Target, a FecR C-terminal domain-containing protein from Fusobacterium (possibly a single domain of it): MKRFTLTIFLILNTLIFSSALNRDIDIIDMPLHEVLAVLSKETGKNLICSKEAKDIVIDTYFNKGEDVNSVLQFLAETYDLSLKKENNTTIFIK

Starting antibody Fv, heavy chain (HC) and light chain (LC): VH: QVQLVQSGAEVKKPGASVKVSCKASGYTFTDYNMNWVRQAPGQGLEWIGVIAPADGRTWLDQKFKDRVTITVDKSTSTAYMELSSLRSEDTAVYYCARRTDTTTALLYWGQGTLVTVSS VL: EIVLTQSPATLSLSPGERATLSCRASESASFYGDPEMNWFQQKPGQPPKLLIHANSILASGVPSRFSGSGSGTDFTLTISSLEPEDFAVYFCQQKDFYQRTFGGGTKVEIK

Here is the predicted structure of the unmutated complex.
């Protein structure tokens, strides 16, 4: 790869490398607030939800190495939720 | 509407295995997970495990992990629970159960299957 | 592992009286909010019947004389005025991640 391409790859690699799941996460019949507790533990992010969203039942699976931001976006899209992000906090809003 | 119909009572000897079936109707079988719960005579309820019918993923109580296998047959909308190495303390009524549409609470229950383990 | 302790083991009352059933968890199941306590009624030879889910939400078709309350480790099922059909065994149940744990039950019997 050429040098100017390497600079772009360094930035992208740094972002990707810092935000991947460290293990498989298996979710069967869990309310959203418990799922977010599990993901908070795994990622070090503060993940919370609105009162109206807390009891939405989640059934899904995430593989080790998946991008954390992609995981959060998948949950939001799949369960018809909005995300509000501030610093290390992400709020799932119904 | 939602109905869970279980197989009939069984009498087994210690060391044998039993396989209980639970046929679901009135909903899309792969949309909801199936739980198994047992109740020894005159005693409380004990959760055994759960299966996701869409892909066969299971979670089992550690107490049963080495002796229970939970499976499904999607073509017949039927869940199965097999308990091996039976002991007298496994004598119980075994239930399948499904959650509500909106919460994790177990709303729909099969009629129960009595499994008696005696020498 | 969460242990649910129900008290009293037996509650002897007459129709029309108020019943108060207690369920105590050995530790809180919730990481970020309200724990999810469920309550079941069971009569001899029948499967459990869901009464209350999510601490206080009545299941469909359950009369309004039933109510659930509590938080943290202390939860209560109340029957405001006992009807003849309410004499049964009652179980509390809590889900912590995948695990479902049931209490030992409270028998409500006619005095």
């Amino acid at each position: 790869m050429k040098r100017f391409t390497l600079t772009i790859f360094l930035i992208l690699n740094t972002l990707i490398f810092s935000s991947a799941l460290n293990r498989d996460i298996d979710i069967i019949d869990m309310p959203l607030h418990e799922v977010l507790a599990v993901l908070s533990k795994e990622t070090g992010k503060n993940l919370i939800c609105s009162k109206e969203a807390k009891d939405i039942v989640i059934d899904t699976y995430f593989n080790k190495g998946e991008d954390v931001n992609s995981v959060l976006q998948f949950l939001a899209e799949t369960y018809d939720l909005s995300l509000k992000k501030e610093n290390n906090t992400t709020i799932f809003i119904k | 509407q939602v109905q869970l119909v279980q197989s009939g009572a069984e009498v087994k000897k210690p060391g044998a295995s039993v396989k209980v079936s639970c046929k679901a109707s009135g909903y899309t079988f792969t949309d909801y997970n199936m739980n198994w719960v047992r109740q020894a005579p005159g005693q409380g309820l004990e959760w055994i495990g759960v299966i996701a019918p869409a892909d066969g993923r299971t979670w089992l109580d550690q107490k049963f992990k080495d002796r229970v296998t939970i499976t499904v047959d999607k073509s017949t909308s039927t869940a199965y629970m097999e308990l091996s190495s039976l002991r007298s303390e496994d004598t119980a009524v075994y239930y399948c159960a499904r959650r509500t549409d909106t919460t994790t609470a177990l709303l729909y229950w099969g009629q129960g299957t009595l499994v008696t383990v005696s020498s | 592992e969460i242990v649910l302790t129900q008290s009293p083991a037996t509650l002897s009352l007459s129709p029309g009286e108020r019943a108060t059933l207690s369920c105590r968890a050995s530790e809180s199941a919730s990481f970020y909010g309200d724990p999810e306590m469920n309550w079941f009624q069971q009569k001899p030879g029948q499967p459990p019947k869901l009464l209350i889910h999510a601490n206080s939400i009545l299941a469909s078709g359950v009369p309004s004389r039933f109510s659930g309350s509590g938080s943290g480790t202390d939860f209560t099922l109340t029957i405001s005025s006992l009807e003849p059909e309410d004499f049964a065994v009652y179980f509390c149940q809590q889900k912590d991640f995948y695990q479902r744990t049931f209490g030992g039950g409270t028998k409500v019997e006619i005095k």

The site combined a strand surface with a neighboring helix. On the strands, the target presented the acidic D26, D29 and D59 among the nonpolar I28, M30 and V57 and the aromatic Y61. The helix supplied H33, E34, A37 and V38, and a loop added D55. At the start, the HC lay against the strands, while the LC reached from them to the helix.

Every structure and binding outcome here was predicted by computation, and none was measured. Numbering runs sequentially along each chain, and antibody residues are marked HC or LC. Each candidate was made from, and compared with, the best design so far, called the incumbent.

The first candidate changed N to S at HC position 33 and V to T at HC position 50. The asparagine had hydrogen-bonded to target D29 and D59, and both residues had rested against target I28. Placed in the incumbent, the pair shifted predicted binding unfavorably, and it was discarded. No reliable pose emerged. Serine may have been too short to reach the carboxylates, or threonine too polar beside the isoleucine.

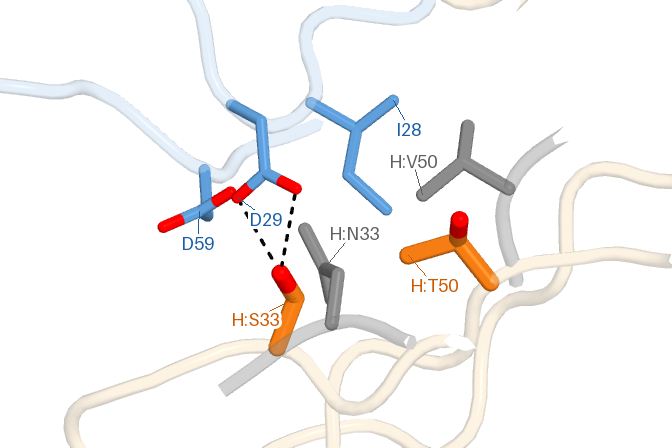
N to S at HC 33 and V to T at HC 50, with old side chains in gray, new ones in orange, and target I28, D29 and D59 in blue. Each close-up shows one of several predicted models, with close polar atoms joined by dashes; a bond that most other predictions lack is treated as absent in the text.

Next came A to K at HC position 52, in CDR-H2, where alanine had made no lasting contact. Predicted binding improved, and this candidate became the incumbent. The lysine formed a salt bridge with target D59 and hydrogen bonds to the backbone of target I27 and T60. The pose shifted, bringing LC Y32 onto target V38 and costing some contacts at HC 33, 50 and 57. A long, positive side chain apparently turned an unused position into an anchor on the acidic strands.

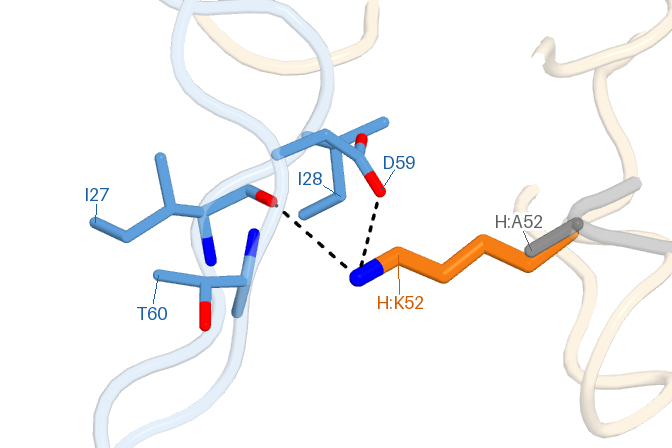
A to K at HC 52 near target I27, I28, D59 and T60, with the old binder laid onto the new pose.

The third candidate combined K to Q at HC position 52, R to H at HC position 99 and D to Y at LC position 96. The lysine and arginine had paired with target D59 and D29 respectively, while the aspartate had no regular partner. Together the mutations made for a far worse predicted binder, with no dependable pose. Replacing both cations with largely neutral residues was the likely cause, though the tyrosine could have contributed.

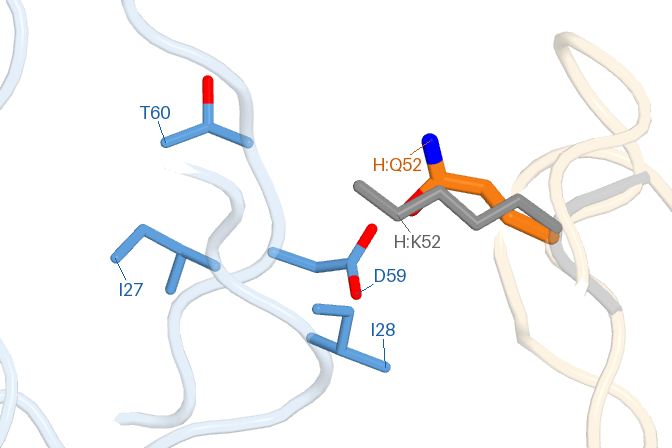
K to Q at HC 52 near target I27, I28, D59 and T60, with the candidate laid onto the earlier design's pose.

Another candidate paired K to A at HC position 52 with E to D at LC position 36. The lysine had held target D59, and the glutamate had sat near the like-charged target D55. With these introduced, the model gave looser binding, so the incumbent stayed. Alanine only grazed target D59, the aspartate lay near target E34 and D55, and the pose moved. Since lysine alone had helped earlier, its removal probably explained the decline.

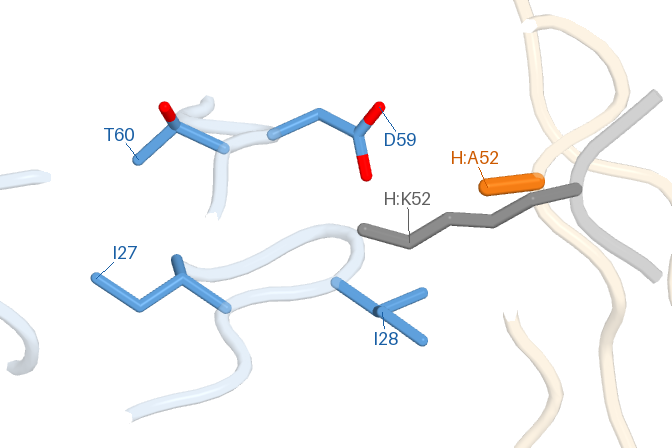
K to A at HC 52, shown with target I27, I28, D59 and T60.

The fifth candidate changed T to V at HC position 104, in CDR-H3, and Y to R at LC position 32, in CDR-L1. The threonine had lain against target P31 and V57, and the tyrosine against target E34, A37 and V38. The pair moved predicted binding in a favorable direction and was carried forward. Valine kept the threonine's contacts and added target D29 and M30, whereas arginine merely brushed target H33 and A37. A methyl in place of a hydroxyl plausibly suited this mostly nonpolar patch, but neither mutation was tested alone.

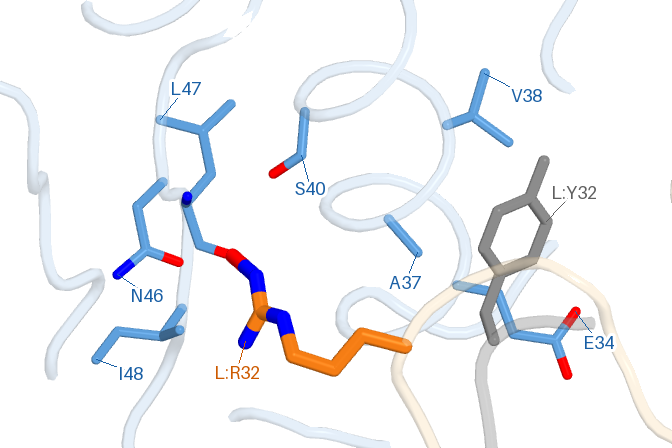
Y to R at LC 32, with nearby target residues including E34, A37 and V38.

Then came N to H at HC position 33, R to H at HC position 57 and D to G at LC position 34. The asparagine had hydrogen-bonded to target D29 and D59, the arginine had paired with target D26 and leaned on target Y61, and the aspartate had skimmed target H33. Relative to the incumbent, predicted binding deteriorated sharply, and the candidate was dropped. The model could not place it with confidence. Histidine probably reproduced neither the asparagine's geometry nor the arginine's reach and charge.

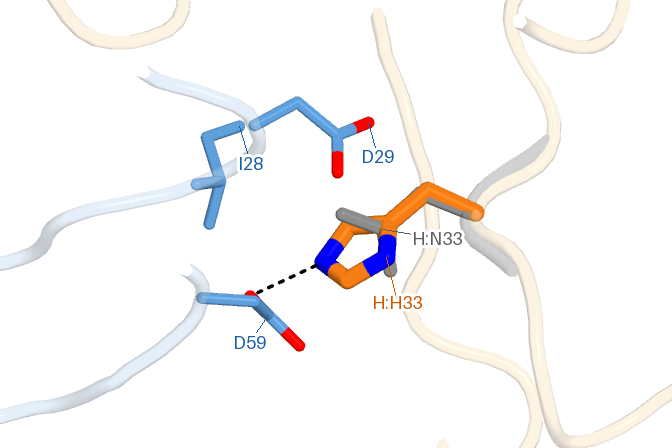
N to H at HC 33, shown with target I28, D29 and D59.

The seventh candidate carried only R to Y at LC position 100, a CDR-L3 residue with no steady hold on the target. It made for an essentially unchanged predicted binder and was not adopted. Tyrosine found no partner either, which probably explained why so large a chemical change mattered so little.

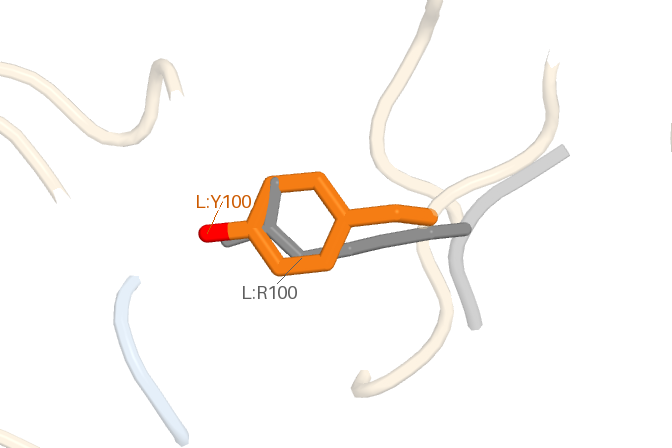
R to Y at LC 100, with no target residue close enough to be drawn.

The next changed R to K at HC position 99 and F to M at LC position 31. The arginine had formed a salt bridge with target D29 and packed against target V57, while the phenylalanine had lightly touched target A37. Introducing both gave much looser predicted binding, and the incumbent stood. No trustworthy pose was found. Lysine preserved the charge, so the flat guanidinium group and its hydrogen bonds may have mattered, although loss of the aromatic ring could also have been responsible.

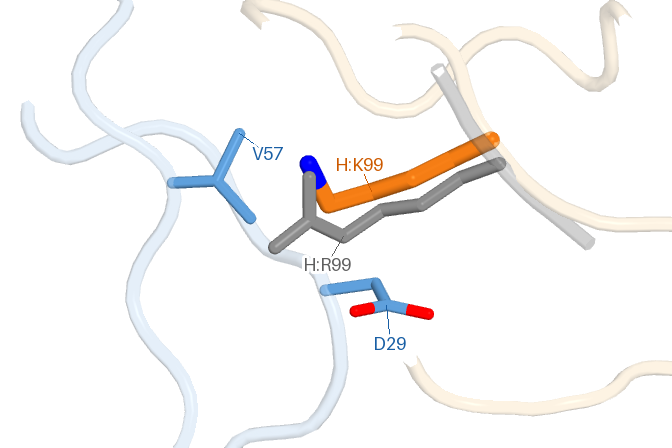
R to K at HC 99, shown with target D29 and V57.

The ninth candidate brought together T to I at HC position 58, E to D at LC position 36 and R to Y at LC position 100. Only the glutamate had engaged the target, packing against P31 and hydrogen-bonding to H33 close to the acidic E34 and D55. In the incumbent, these mutations shifted predicted binding favorably, and all were kept. The aspartate retained the bond to target H33 and gained a backbone hydrogen bond with target E34, though like charges remained nearby. The other new residues made no steady contact. The shorter acid may have fitted the helix better, but an indirect effect of the isoleucine could not be excluded.

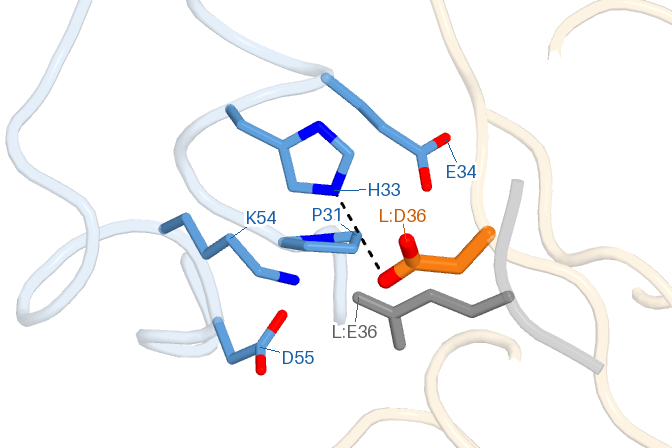
E to D at LC 36, shown with target P31, H33, E34, K54 and D55.

There followed D to S at LC position 34 and I to R at LC position 57, in CDR-L2. The old residues had only grazed target H33 and D55 respectively. Predicted binding improved, making this the new incumbent. Serine stayed marginal, but arginine formed a salt bridge with target D55, and HC K52 and HC W59 settled against target Y61. The new ion pair was the most evident explanation, though removing a negative charge facing an acidic target may also have helped.

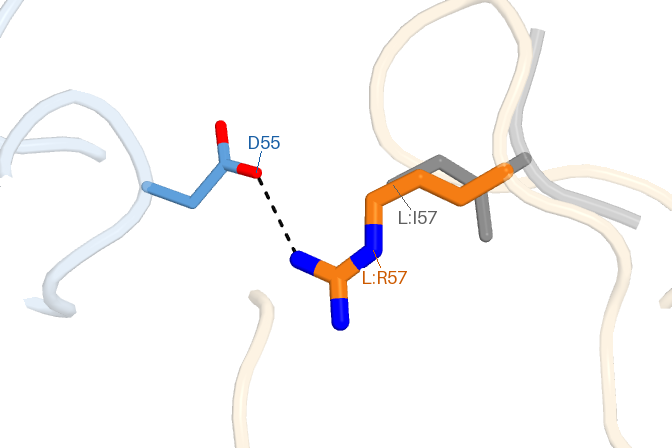
I to R at LC 57, shown with target D55.

The eleventh candidate changed L to A at HC position 107, D to S at LC position 36 and R to N at LC position 57. The leucine had no stable target contact, the aspartate had bonded to target H33 and E34, and the arginine had paired with target D55. The combination made for a much poorer predicted binder and was set aside. Serine barely reached the target, and neither asparagine nor alanine engaged it. LC R32 also lost a salt bridge to target E34 that it had by then acquired, and LC F31 left target K41. The LC's polar contacts thus seemed to support one another.

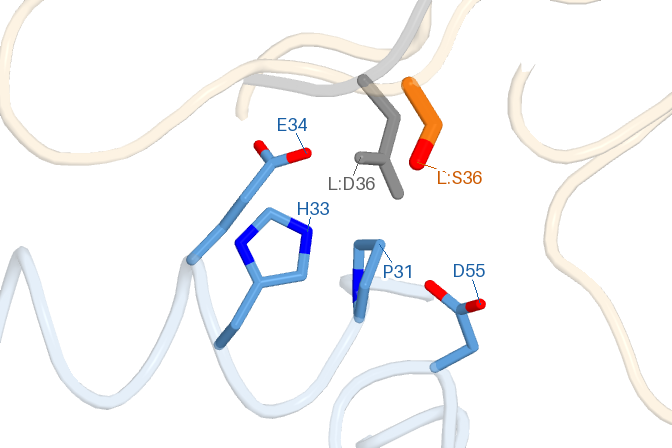
D to S at LC 36, shown with target P31, H33, E34 and D55.

The next candidate made a single mutation, K to D at HC position 52, where lysine had paired with target D59 and packed against target Y61. With it, predicted binding became far looser, and the lysine was retained. The model offered no convincing pose. A carboxylate facing target D59 would likely have turned attraction into repulsion.

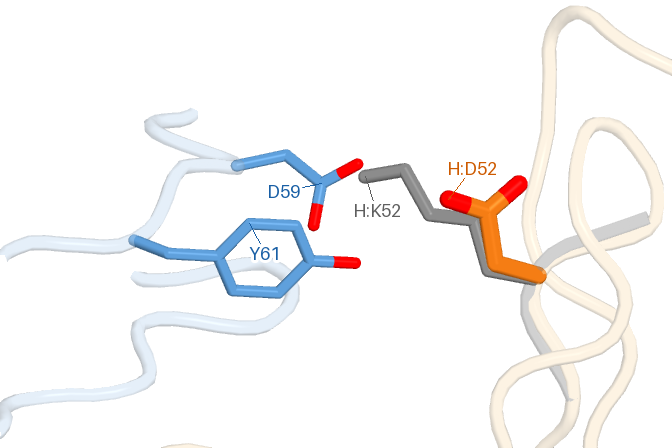
K to D at HC 52 near target D59 and Y61, with the candidate laid onto the earlier design's pose.

The thirteenth changed D to Q at LC position 96 and Y to G at LC position 98. The aspartate had brushed target D29 and M30, and the tyrosine had covered target I28. These shifted predicted binding strongly for the worse and were not kept. Both replacements barely met the target, and as the pose slid, HC K52 and HC W59 left target Y61. New polar contacts from HC K52 did not compensate. Removing the ring probably left target I28 poorly covered and the loop more flexible.

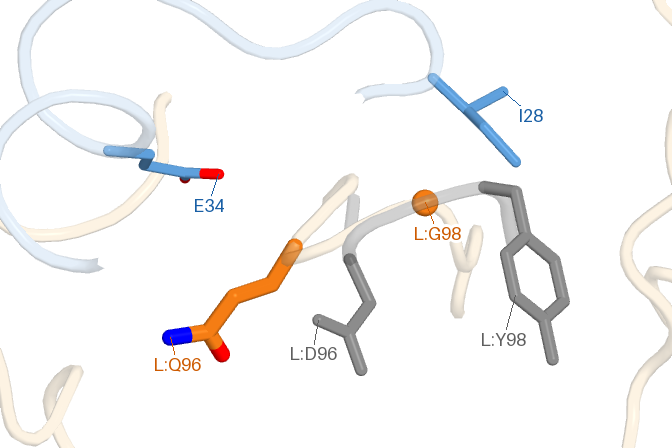
D to Q at LC 96 and Y to G at LC 98, shown with target I28 and E34.

Another combined K to D at HC position 52 with V to T at HC position 104. The lysine had engaged target D59 and Y61, and the valine target D29, M30, P31 and V57. Predicted binding fell steeply, leaving the incumbent in place. The antibody took a different pose, with the aspartate paired to target R23 and the threonine against target Y61. The charge reversal, already damaging alone, could have accounted for this, so little was learned about threonine.

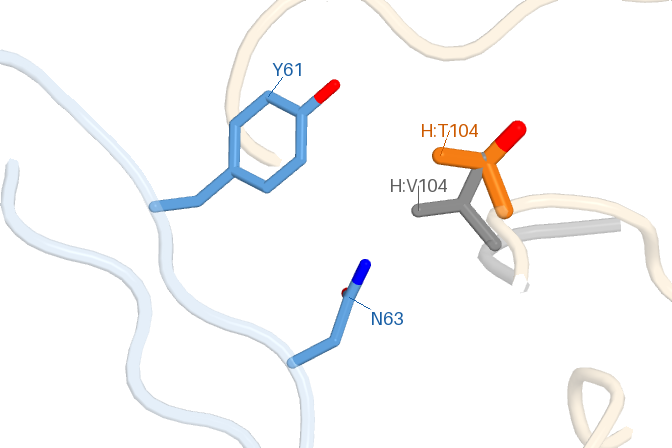
V to T at HC 104 near target Y61 and N63, with the old binder laid onto the new pose.

The fifteenth candidate changed V to L at HC position 104 and R to K at LC position 57. The valine had nestled among target D29, M30, P31 and V57, and the arginine had paired with target D55. The two made for a far worse predicted binder and were rejected. Leucine lost target M30, lysine made no lasting contact, and HC K52 and HC W59 again left target Y61. Preserving hydrophobicity and charge was apparently insufficient when shape and reach changed, although the two effects could not be separated.

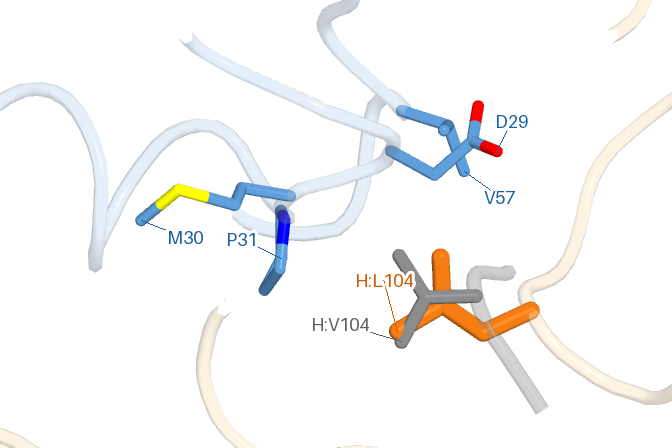
V to L at HC 104, shown with target D29, M30, P31 and V57.

The best design overall was therefore the tenth candidate: VH: QVQLVQSGAEVKKPGASVKVSCKASGYTFTDYNMNWVRQAPGQGLEWIGVIKPADGRIWLDQKFKDRVTITVDKSTSTAYMELSSLRSEDTAVYYCARRTDTTVALLYWGQGTLVTVSS VL: EIVLTQSPATLSLSPGERATLSCRASESASFRGSPDMNWFQQKPGQPPKLLIHANSRLASGVPSRFSGSGSGTDFTLTISSLEPEDFAVYFCQQKDFYQYTFGGGTKVEIK

It differed from the start by HC K52, I58 and V104 and LC R32, S34, D36, R57 and Y100. Its interface was modeled with confidence, and its predicted binding was far better than that of the starting antibody.

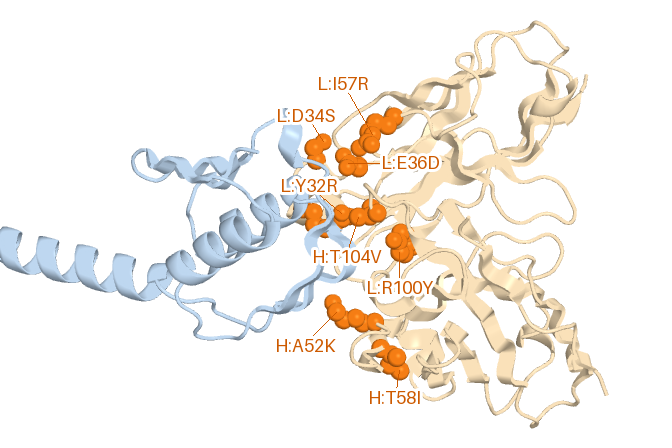
The whole final complex, with the target in pale blue, the binder in pale orange and the side chains that differ from the start as orange spheres.

For this target, the predictions favored long cations facing the acidic residues: HC K52 at target D59, HC R57 at D26, HC R99 at D29, LC R32 at E34 and LC R57 at D55. Only the lysine was tested in isolation. They also favored compact hydrogen-bonding residues, with HC N33 at target D29 and LC D36 at target H33, while LC K95 bonded to the strand backbone. The nonpolar surface was best served by a small branched side chain at HC 104 and by aromatic rings at HC 59 and LC 31, 97 and 98, covering target I28, M30, V38 and Y61. LC 100 tolerated change. The predictions argued most clearly against an acid at HC 52, and more tentatively against stripping the ring from LC 98, shortening the polar anchors, or assuming that lysine could stand in for arginine or leucine for valine.